Antibody variants against a PriCT-2 domain

The target is a PriCT-2 domain-containing protein from Eubacteriales, possibly just one domain of it.

Target sequence (residues unprefixed): MTNLIEILDYIEPAMLEYTDWLMVGMALKEGGYAVEVWDQWSARDMHRYRFGECQKKWDGFHGNQSQ

Starting antibody Fv (heavy residues marked H:, light residues L:, numbered sequentially along each chain): VH: QVHLVQSGAEVKKPGASVKVSCKASGYGFTNYVAHWVRQAPGQRLEWMGWIYLSSGVTRYSQKFQDRVTITRDTSASTAYMELSSLRSEDTAVYYCALVDLLSGIGFMGIWGQGTMVTVSS VL: DIVMTQSPDSLAVSLGERATINCKSSQNLLYKHDGDNDLAWYQQKPGQPPKLLFYWGSSRFSGVPDRFSGSGSGTDFTLTISSLQAEDVAVYYCHQNYDYELTFGGGTKVEIK

Predicted complex (target, then binder):
Amino acid sequence: MTNLIEILDYIEPAMLEYTDWLMVGMALKEGGYAVEVWDQWSARDMHRYRFGECQKKWDGFHGNQSQ
Amino acid sequence: QVHLVQSGAEVKKPGASVKVSCKASGYGFTNYVAHWVRQAPGQRLEWMGWIYLSSGVTRYSQKFQDRVTITRDTSASTAYMELSSLRSEDTAVYYCALVDLLSGIGFMGIWGQGTMVTVSS
Amino acid sequence: DIVMTQSPDSLAVSLGERATINCKSSQNLLYKHDGDNDLAWYQQKPGQPPKLLFYWGSSRFSGVPDRFSGSGSGTDFTLTISSLQAEDVAVYYCHQNYDYELTFGGGTKVEIK
Repeated sequence: MTNLIEILDYIEPAMLEYTDWLMVGMALKEGGYAVEVWDQWSARDMHRYRFGECQKKWDGFHGNQSQ
Repeated sequence: QVHLVQSGAEVKKPGASVKVSCKASGYGFTNYVAHWVRQAPGQRLEWMGWIYLSSGVTRYSQKFQDRVTITRDTSASTAYMELSSLRSEDTAVYYCALVDLLSGIGFMGIWGQGTMVTVSS
Repeated sequence: DIVMTQSPDSLAVSLGERATINCKSSQNLLYKHDGDNDLAWYQQKPGQPPKLLFYWGSSRFSGVPDRFSGSGSGTDFTLTISSLQAEDVAVYYCHQNYDYELTFGGGTKVEIK
């Protein structure tokens, strides 16, 4: 069973547009992963990684759950 | 809450190395980035580098990258900074400080007490 | 590197009066994706580590008294103490985490006149 964490090893965050980077975070949250998974992976982007940004965005991903 | 306790003051000769430890008490050690910041007497704060505590990934200031090594031991909840080839201008207080990645703030909010390193012949 | 320039270098203010500390960055610190400035203010009393006062320019950190305020955006930032107290004698630093190379201002020493 391949999981999202294994797939992330093959995707470089530095090569993603910002909106695609956000989509990875949303997919991880939907998949039941912790924000630390997204944050740790994001830290591979030597030039764009920002402390605390993942948590700040993550908190916003659950604004509208329909029943 | 995490509290930081640093190793004691050190006196070193030029050319030696120093390794400062920073032990965290509390839980969640791997939810932080640890920074090392120094301050020479009467001078501004100077960032040396950081370590992502869960993965061990490091980034160093360009000024120090040839002489500094930042490490951690997650089982001991301890971060380390080693500075080699010491000179008199390395005389400073060395601080460890944490950024809480889960807060979203992004700035160092938890500071160790500082470790005085004196380099004199 | 982003250069952080503080003014004045030192400031003598009577108790109960206003202290104003300025910080100018060599580059814009506003992060377009969240609209926050990557600027913090630290207070450092003699013999103590720095304490975080403000983050994102104007957001107050926990436990910071109401007499402190942070303002500004982009390249120009201000820390204001509306009514100086004796315990506010310290050196104040601005700090940026916008760039890979993290930098601090030169500090502003606040003293009682």

All structures and binding outcomes here are computed predictions, with no experiment behind them.

Problem. The starting antibody is the first working design. In CDR-H2, H:R59 rests against target M46, while H:G106 in CDR-H3 grazes F51 and G52. Classify the mutant H:R59L with H:G106I as affinity-enhancing, affinity-reducing or neutral.

Solution. Predicted neutral, so neither change is kept. The leucine meets A43 and Y49, and the isoleucine meets G52. The antibody shifts, taking H:Y52 away from Q40 and A43 toward E36, so gains and losses may cancel.

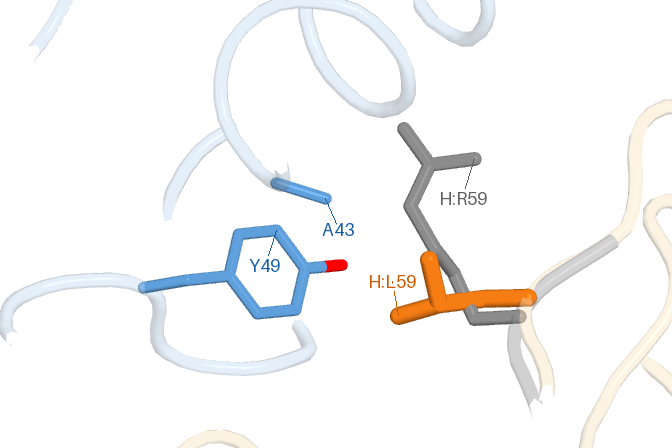
H:R59L near target A43 and Y49, with the old binder laid onto the new pose (old side chain gray, new one orange, target residues blue). Throughout, dashed lines are the polar contacts of just the one model drawn; the text counts only contacts that most of the models share.

Problem. H:N31 in CDR-H1 only brushes E36. If we introduce H:N31K, does binding go down?

Solution. No, predicted binding holds steady, and the working design stays. The lysine forms a salt bridge with E36, which may only repay the cost of ordering and partly desolvating a flexible side chain.

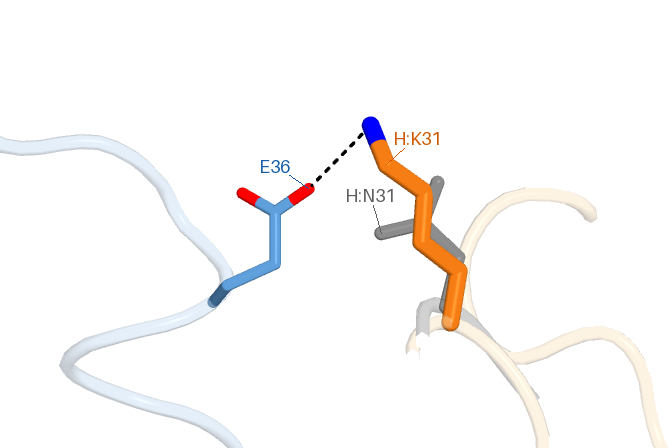
H:N31K beside target E36.

Problem. H:Y52 in CDR-H2 lies against D39, Q40, A43 and Y49, and hydrogen-bonds to D39 and the Q40 backbone. Would one anticipate H:Y52H to bind less well than the working design?

Solution. No, far better binding is predicted, and this mutant becomes the working design. Histidine keeps the hydrogen bond to D39 and the contacts with Q40, A43 and Y49, while giving up the backbone bond and the packing against D39. Its smaller polar ring probably satisfies the aspartate with less crowding against the helix.

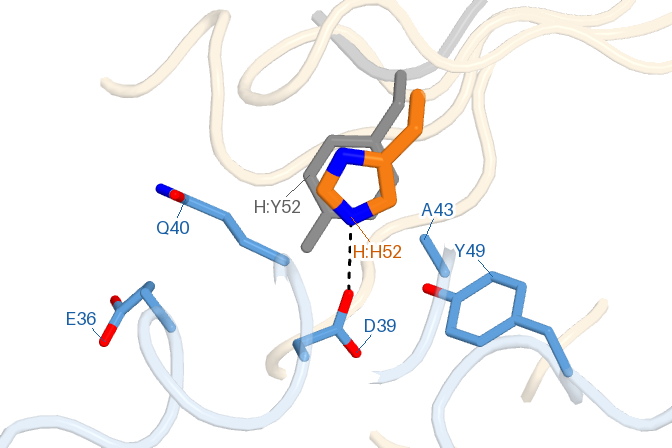
H:Y52H among target E36, D39, Q40, A43 and Y49.

Problem. H:H52 now hydrogen-bonds to D39. In CDR-L1, L:Y31 lies against R50 and E53 and hydrogen-bonds to the latter, while L:D34 forms a salt bridge with K56. If H:H52I, L:Y31W and L:D34Y went in together, would the complex be more or less stable?

Solution. Far less stable, by prediction, and the changes are dropped. The mutant cannot be placed reliably on the target, so its contacts are unknown. Each change removes a group that made a polar interaction, a plausible cause, but their effects cannot be separated.

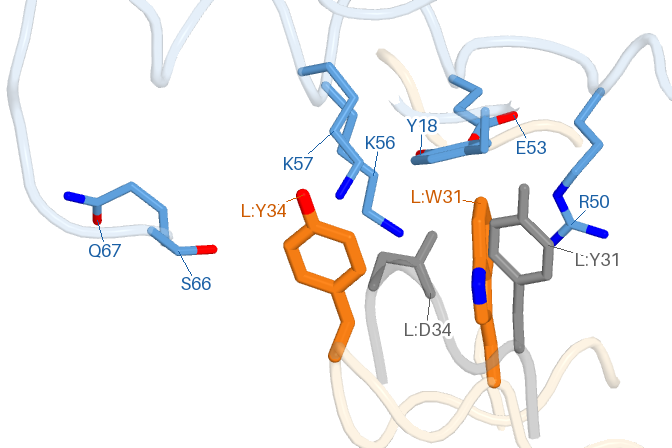
L:Y31W and L:D34Y laid onto the earlier design's pose, near target Y18, R50, E53, K56 and K57.

Problem. H:L101 in CDR-H3 sits against F51, and L:D34 pairs with K56. Is H:L101V with L:D34N worth making?

Solution. Probably not; binding is predicted to fall, so neither is kept. The shorter valine touches D39 instead of F51, and the uncharged asparagine loses the salt bridge, only skimming E53, K56 and K57. Either loss, or both, could be responsible.

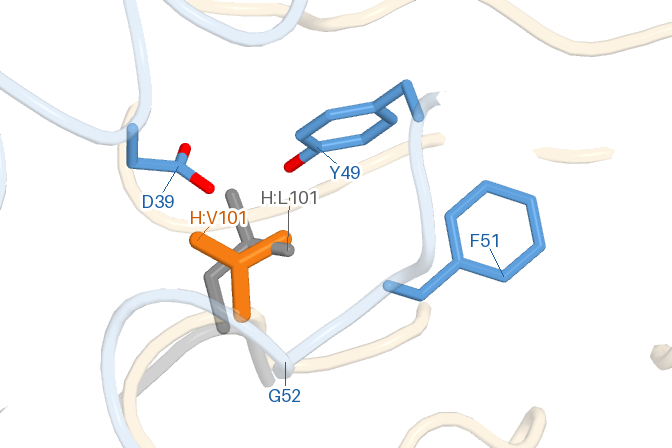
H:L101V with target D39, Y49, F51 and G52.

Problem. H:S54 in CDR-H2 touches Q40 and hydrogen-bonds to it. Classify H:S54A as affinity-enhancing, affinity-reducing or neutral.

Solution. Predicted neutral, and the working design is unchanged. Alanine still touches Q40 without the hydrogen bond. That bond seems to be worth little, perhaps because water serves the glutamine equally well.

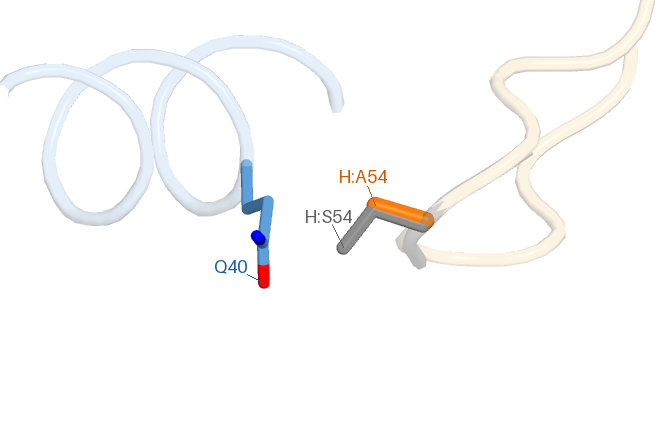
H:S54A beside target Q40.

Problem. H:L102 in CDR-H3 leans on E36. If we introduce H:L102F, does binding go down?

Solution. No, it is predicted to hold steady, and leucine stays. The phenylalanine spreads across V35, E36, D39 and Q55. This patch is mostly polar, so covering more of it with a hydrophobic ring may earn little.

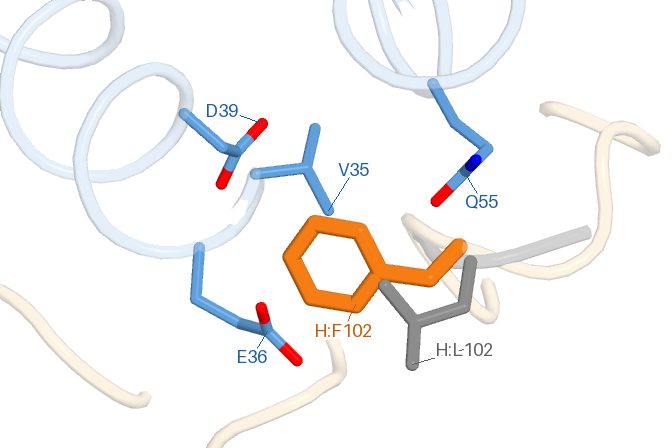
H:L102F with target V35, E36, D39 and Q55.

Problem. L:H33 in CDR-L1 rests on Y18, and its backbone hydrogen-bonds to K57. Would one anticipate weaker binding from L:H33Y?

Solution. No, comparable binding is expected, and the change is set aside. Tyrosine preserves both interactions, and elsewhere H:S55 meets Q40. Either ring apparently suits Y18, and a backbone bond need not depend on the side chain.

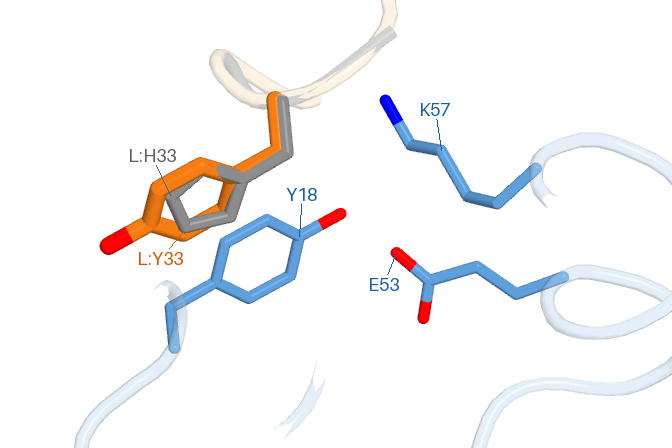
L:H33Y near target Y18, E53 and K57.

Problem. H:H52 hydrogen-bonds to D39, H:V99 in CDR-H3 contacts F51, and L:Y31 hydrogen-bonds to E53. If H:H52F, H:V99F and L:Y31F went in, would the complex be more or less stable?

Solution. It is predicted to be far less stable, so none is kept. No dependable binding arrangement emerges. Phenylalanine cannot supply either hydrogen bond, and in place of valine it may crowd F51, though no single change can be blamed.

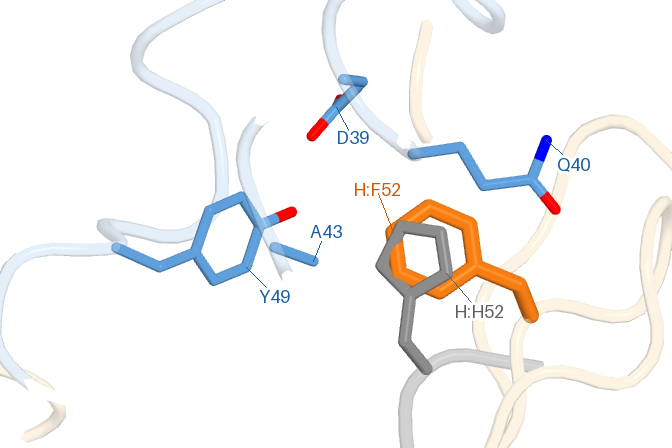
H:H52F with target D39, Q40, A43 and Y49.

Problem. H:S55 in CDR-H2 has only glancing contact with Q40 and A43, as does H:G104 in CDR-H3 with G52, Q55 and K56. Is H:S55T with H:G104P worth making?

Solution. Probably, yes. A gain in binding is predicted, and both changes enter the working design. Threonine settles against Q40 and proline against K56, while H:L101 adds contact with D39. The added carbon atoms may fill small gaps, and proline may stiffen the loop, but each change's share is unknown.

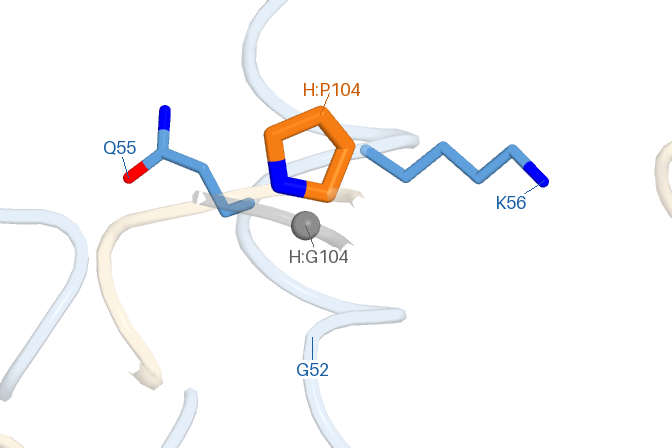
H:G104P near target G52, Q55 and K56.

Problem. L:G57 in CDR-L2 makes no consistent contact with the target. Classify L:G57D as affinity-enhancing, affinity-reducing or neutral.

Solution. Predicted neutral, so glycine stays. The aspartate also finds no lasting partner, and its charge is probably too distant to matter.

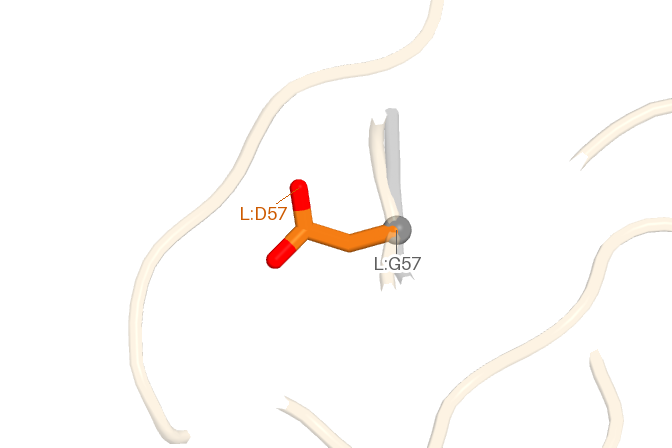
L:G57D, with no target residue close enough to draw.

Problem. H:L101 now lies against both D39 and F51. If we introduce H:L101F, does binding go down?

Solution. Yes, predicted binding drops, and leucine stays. The ring contacts E36 and D39 but leaves F51. New interactions elsewhere, including a hydrogen bond from H:R59 to target H47, do not compensate. Phenylalanine probably fits poorly beside F51 and trades a hydrophobic partner for acidic surroundings.

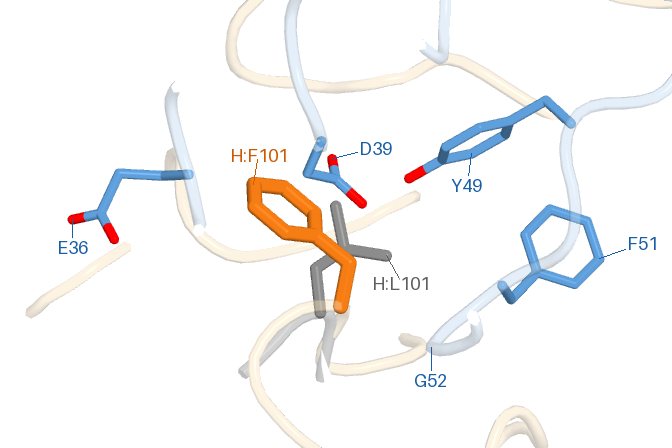
H:L101F among target E36, D39, Y49, F51 and G52.

Problem. H:H52 bonds to D39 and touches A43 and Y49, while L:N97 in CDR-L3 just reaches R50 and F51. Would one anticipate H:H52Y with L:N97H to bind less well than the working design?

Solution. Yes, far weaker binding is predicted, and both are dropped. Tyrosine still bonds to D39 and regains the Q40 backbone bond, but H:S54 loses its packing against Q40, and H:L101 leaves D39 and F51. L:H97 merely grazes F51. Crowding by tyrosine would agree with the earlier H:Y52H result, though the light-chain change may contribute.

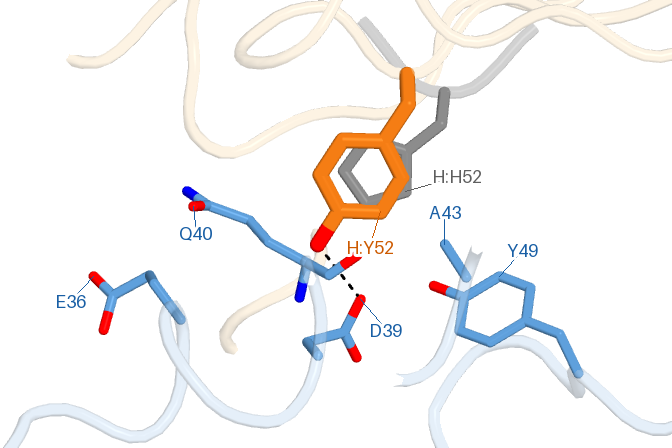
H:H52Y among target E36, D39, Q40, A43 and Y49.

Problem. H:S54 hydrogen-bonds to Q40, H:R59 touches M46 and bonds to its backbone, and L:E101 in CDR-L3 has no regular target partner. If H:S54A, H:R59Y and L:E101P went in, would the complex be more or less stable?

Solution. More stable, by prediction, and all three join the working design. The tyrosine lies against target M46 and H47 and hydrogen-bonds to the latter, while H:W50 gains contact with M46. Alanine still touches Q40, and proline stays clear of the target. Since H:S54A alone was neutral, better coverage of the M46 loop is a plausible explanation, but an indirect effect of the proline cannot be excluded.

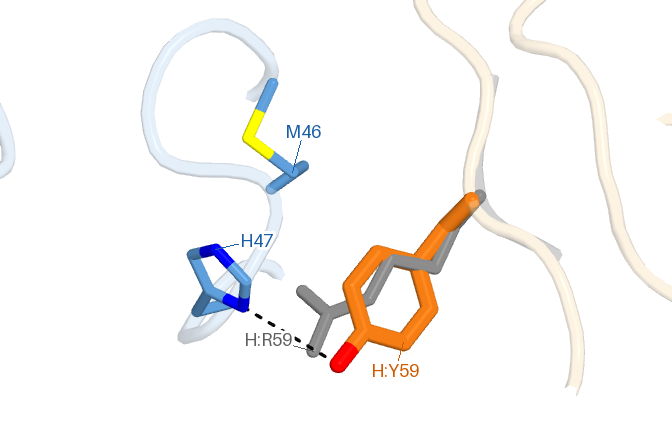
H:R59Y beside target M46 and H47.

Problem. H:L101 continues to touch D39 and F51. Is H:L101K worth making?

Solution. Probably not; binding is predicted to fall steeply, and leucine stays. Lysine forms a salt bridge with D39, and CDR-L3 gains hydrogen bonds to Y49 and R50, yet this position loses F51. Valine and phenylalanine lost it too, suggesting that the hydrophobic contact matters most. Partly burying a charge may add to the cost.

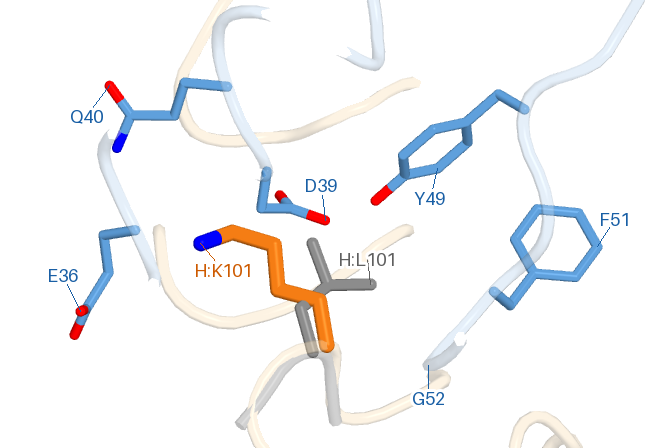
H:L101K with target E36, D39, Q40, Y49, F51 and G52.

Problem. H:N31 lightly brushes E36, and L:Y98 in CDR-L3 does the same to R50. Classify H:N31Y with L:Y98K as affinity-enhancing, affinity-reducing or neutral.

Solution. Predicted neutral, and neither is carried forward. The new tyrosine rests on E36, while the lysine remains at the fringe of R50. As with H:N31K, engaging E36 appears to add little.

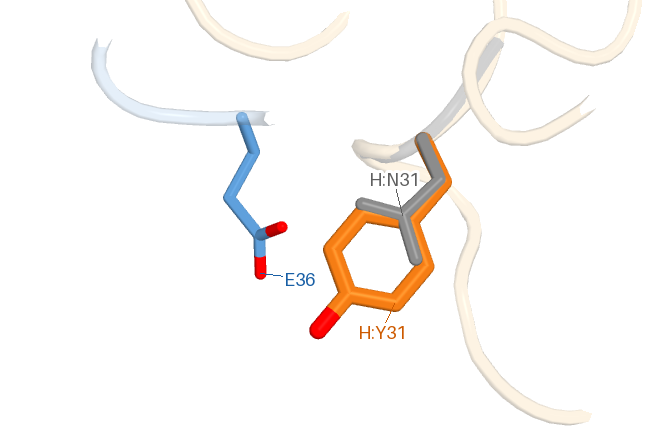
H:N31Y beside target E36.

Problem. L:D38 in CDR-L1 forms a salt bridge with R50. If we introduce L:D38E, does binding go down?

Solution. No, computed binding holds steady, and aspartate stays. The longer glutamate loses the bridge and hardly meets R50, but the L:Y98 backbone gains a hydrogen bond to that arginine, which may offset the loss.

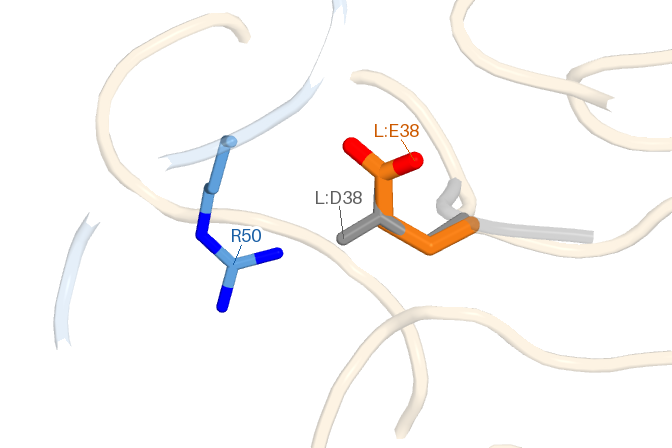
L:D38E beside target R50.

The best design overall carries H:Y52H, H:S54A, H:S55T, H:R59Y, H:G104P and L:E101P. It is predicted to bind far better than the start, and its interface is modelled with confidence.

Final sequence: VH: QVHLVQSGAEVKKPGASVKVSCKASGYGFTNYVAHWVRQAPGQRLEWMGWIHLATGVTYYSQKFQDRVTITRDTSASTAYMELSSLRSEDTAVYYCALVDLLSPIGFMGIWGQGTMVTVSS VL: DIVMTQSPDSLAVSLGERATINCKSSQNLLYKHDGDNDLAWYQQKPGQPPKLLFYWGSSRFSGVPDRFSGSGSGTDFTLTISSLQAEDVAVYYCHQNYDYPLTFGGGTKVEIK

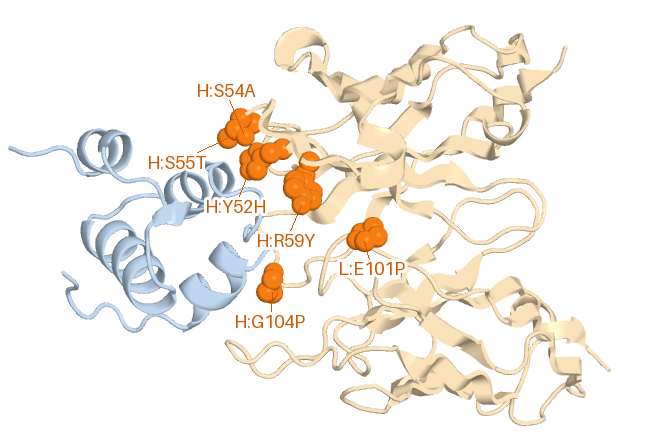
The whole final complex, with the target pale blue, the binder pale orange and the side chains that differ from the start as orange spheres.

Against this target, the predictions favor surrounding F51 with H:V33, H:H35, H:W50, H:V99 and H:L101. Leucine is the preferred side chain at H:101, where shorter, aromatic and charged replacements all lose F51. Beside it, they favor a compact hydrogen-bonding ring facing D39: histidine at H:52 gives the clearest gain traceable to one change.

On the light chain, the favored designs keep L:Y31 bonded to E53, a ring at L:33 against Y18, L:W56 against K56, and acidic side chains at L:34, L:36 and L:38 facing K56 and R50. The predictions also favor threonine at H:55 against Q40, proline at H:104 against K56 and tyrosine at H:59 against target M46 and H47, each supported only in combination with other changes.

They argue against bulky rings at H:52, removing several polar interactions at once, or trading the F51 contact for a salt bridge. Extra contact around E36 brings no predicted gain.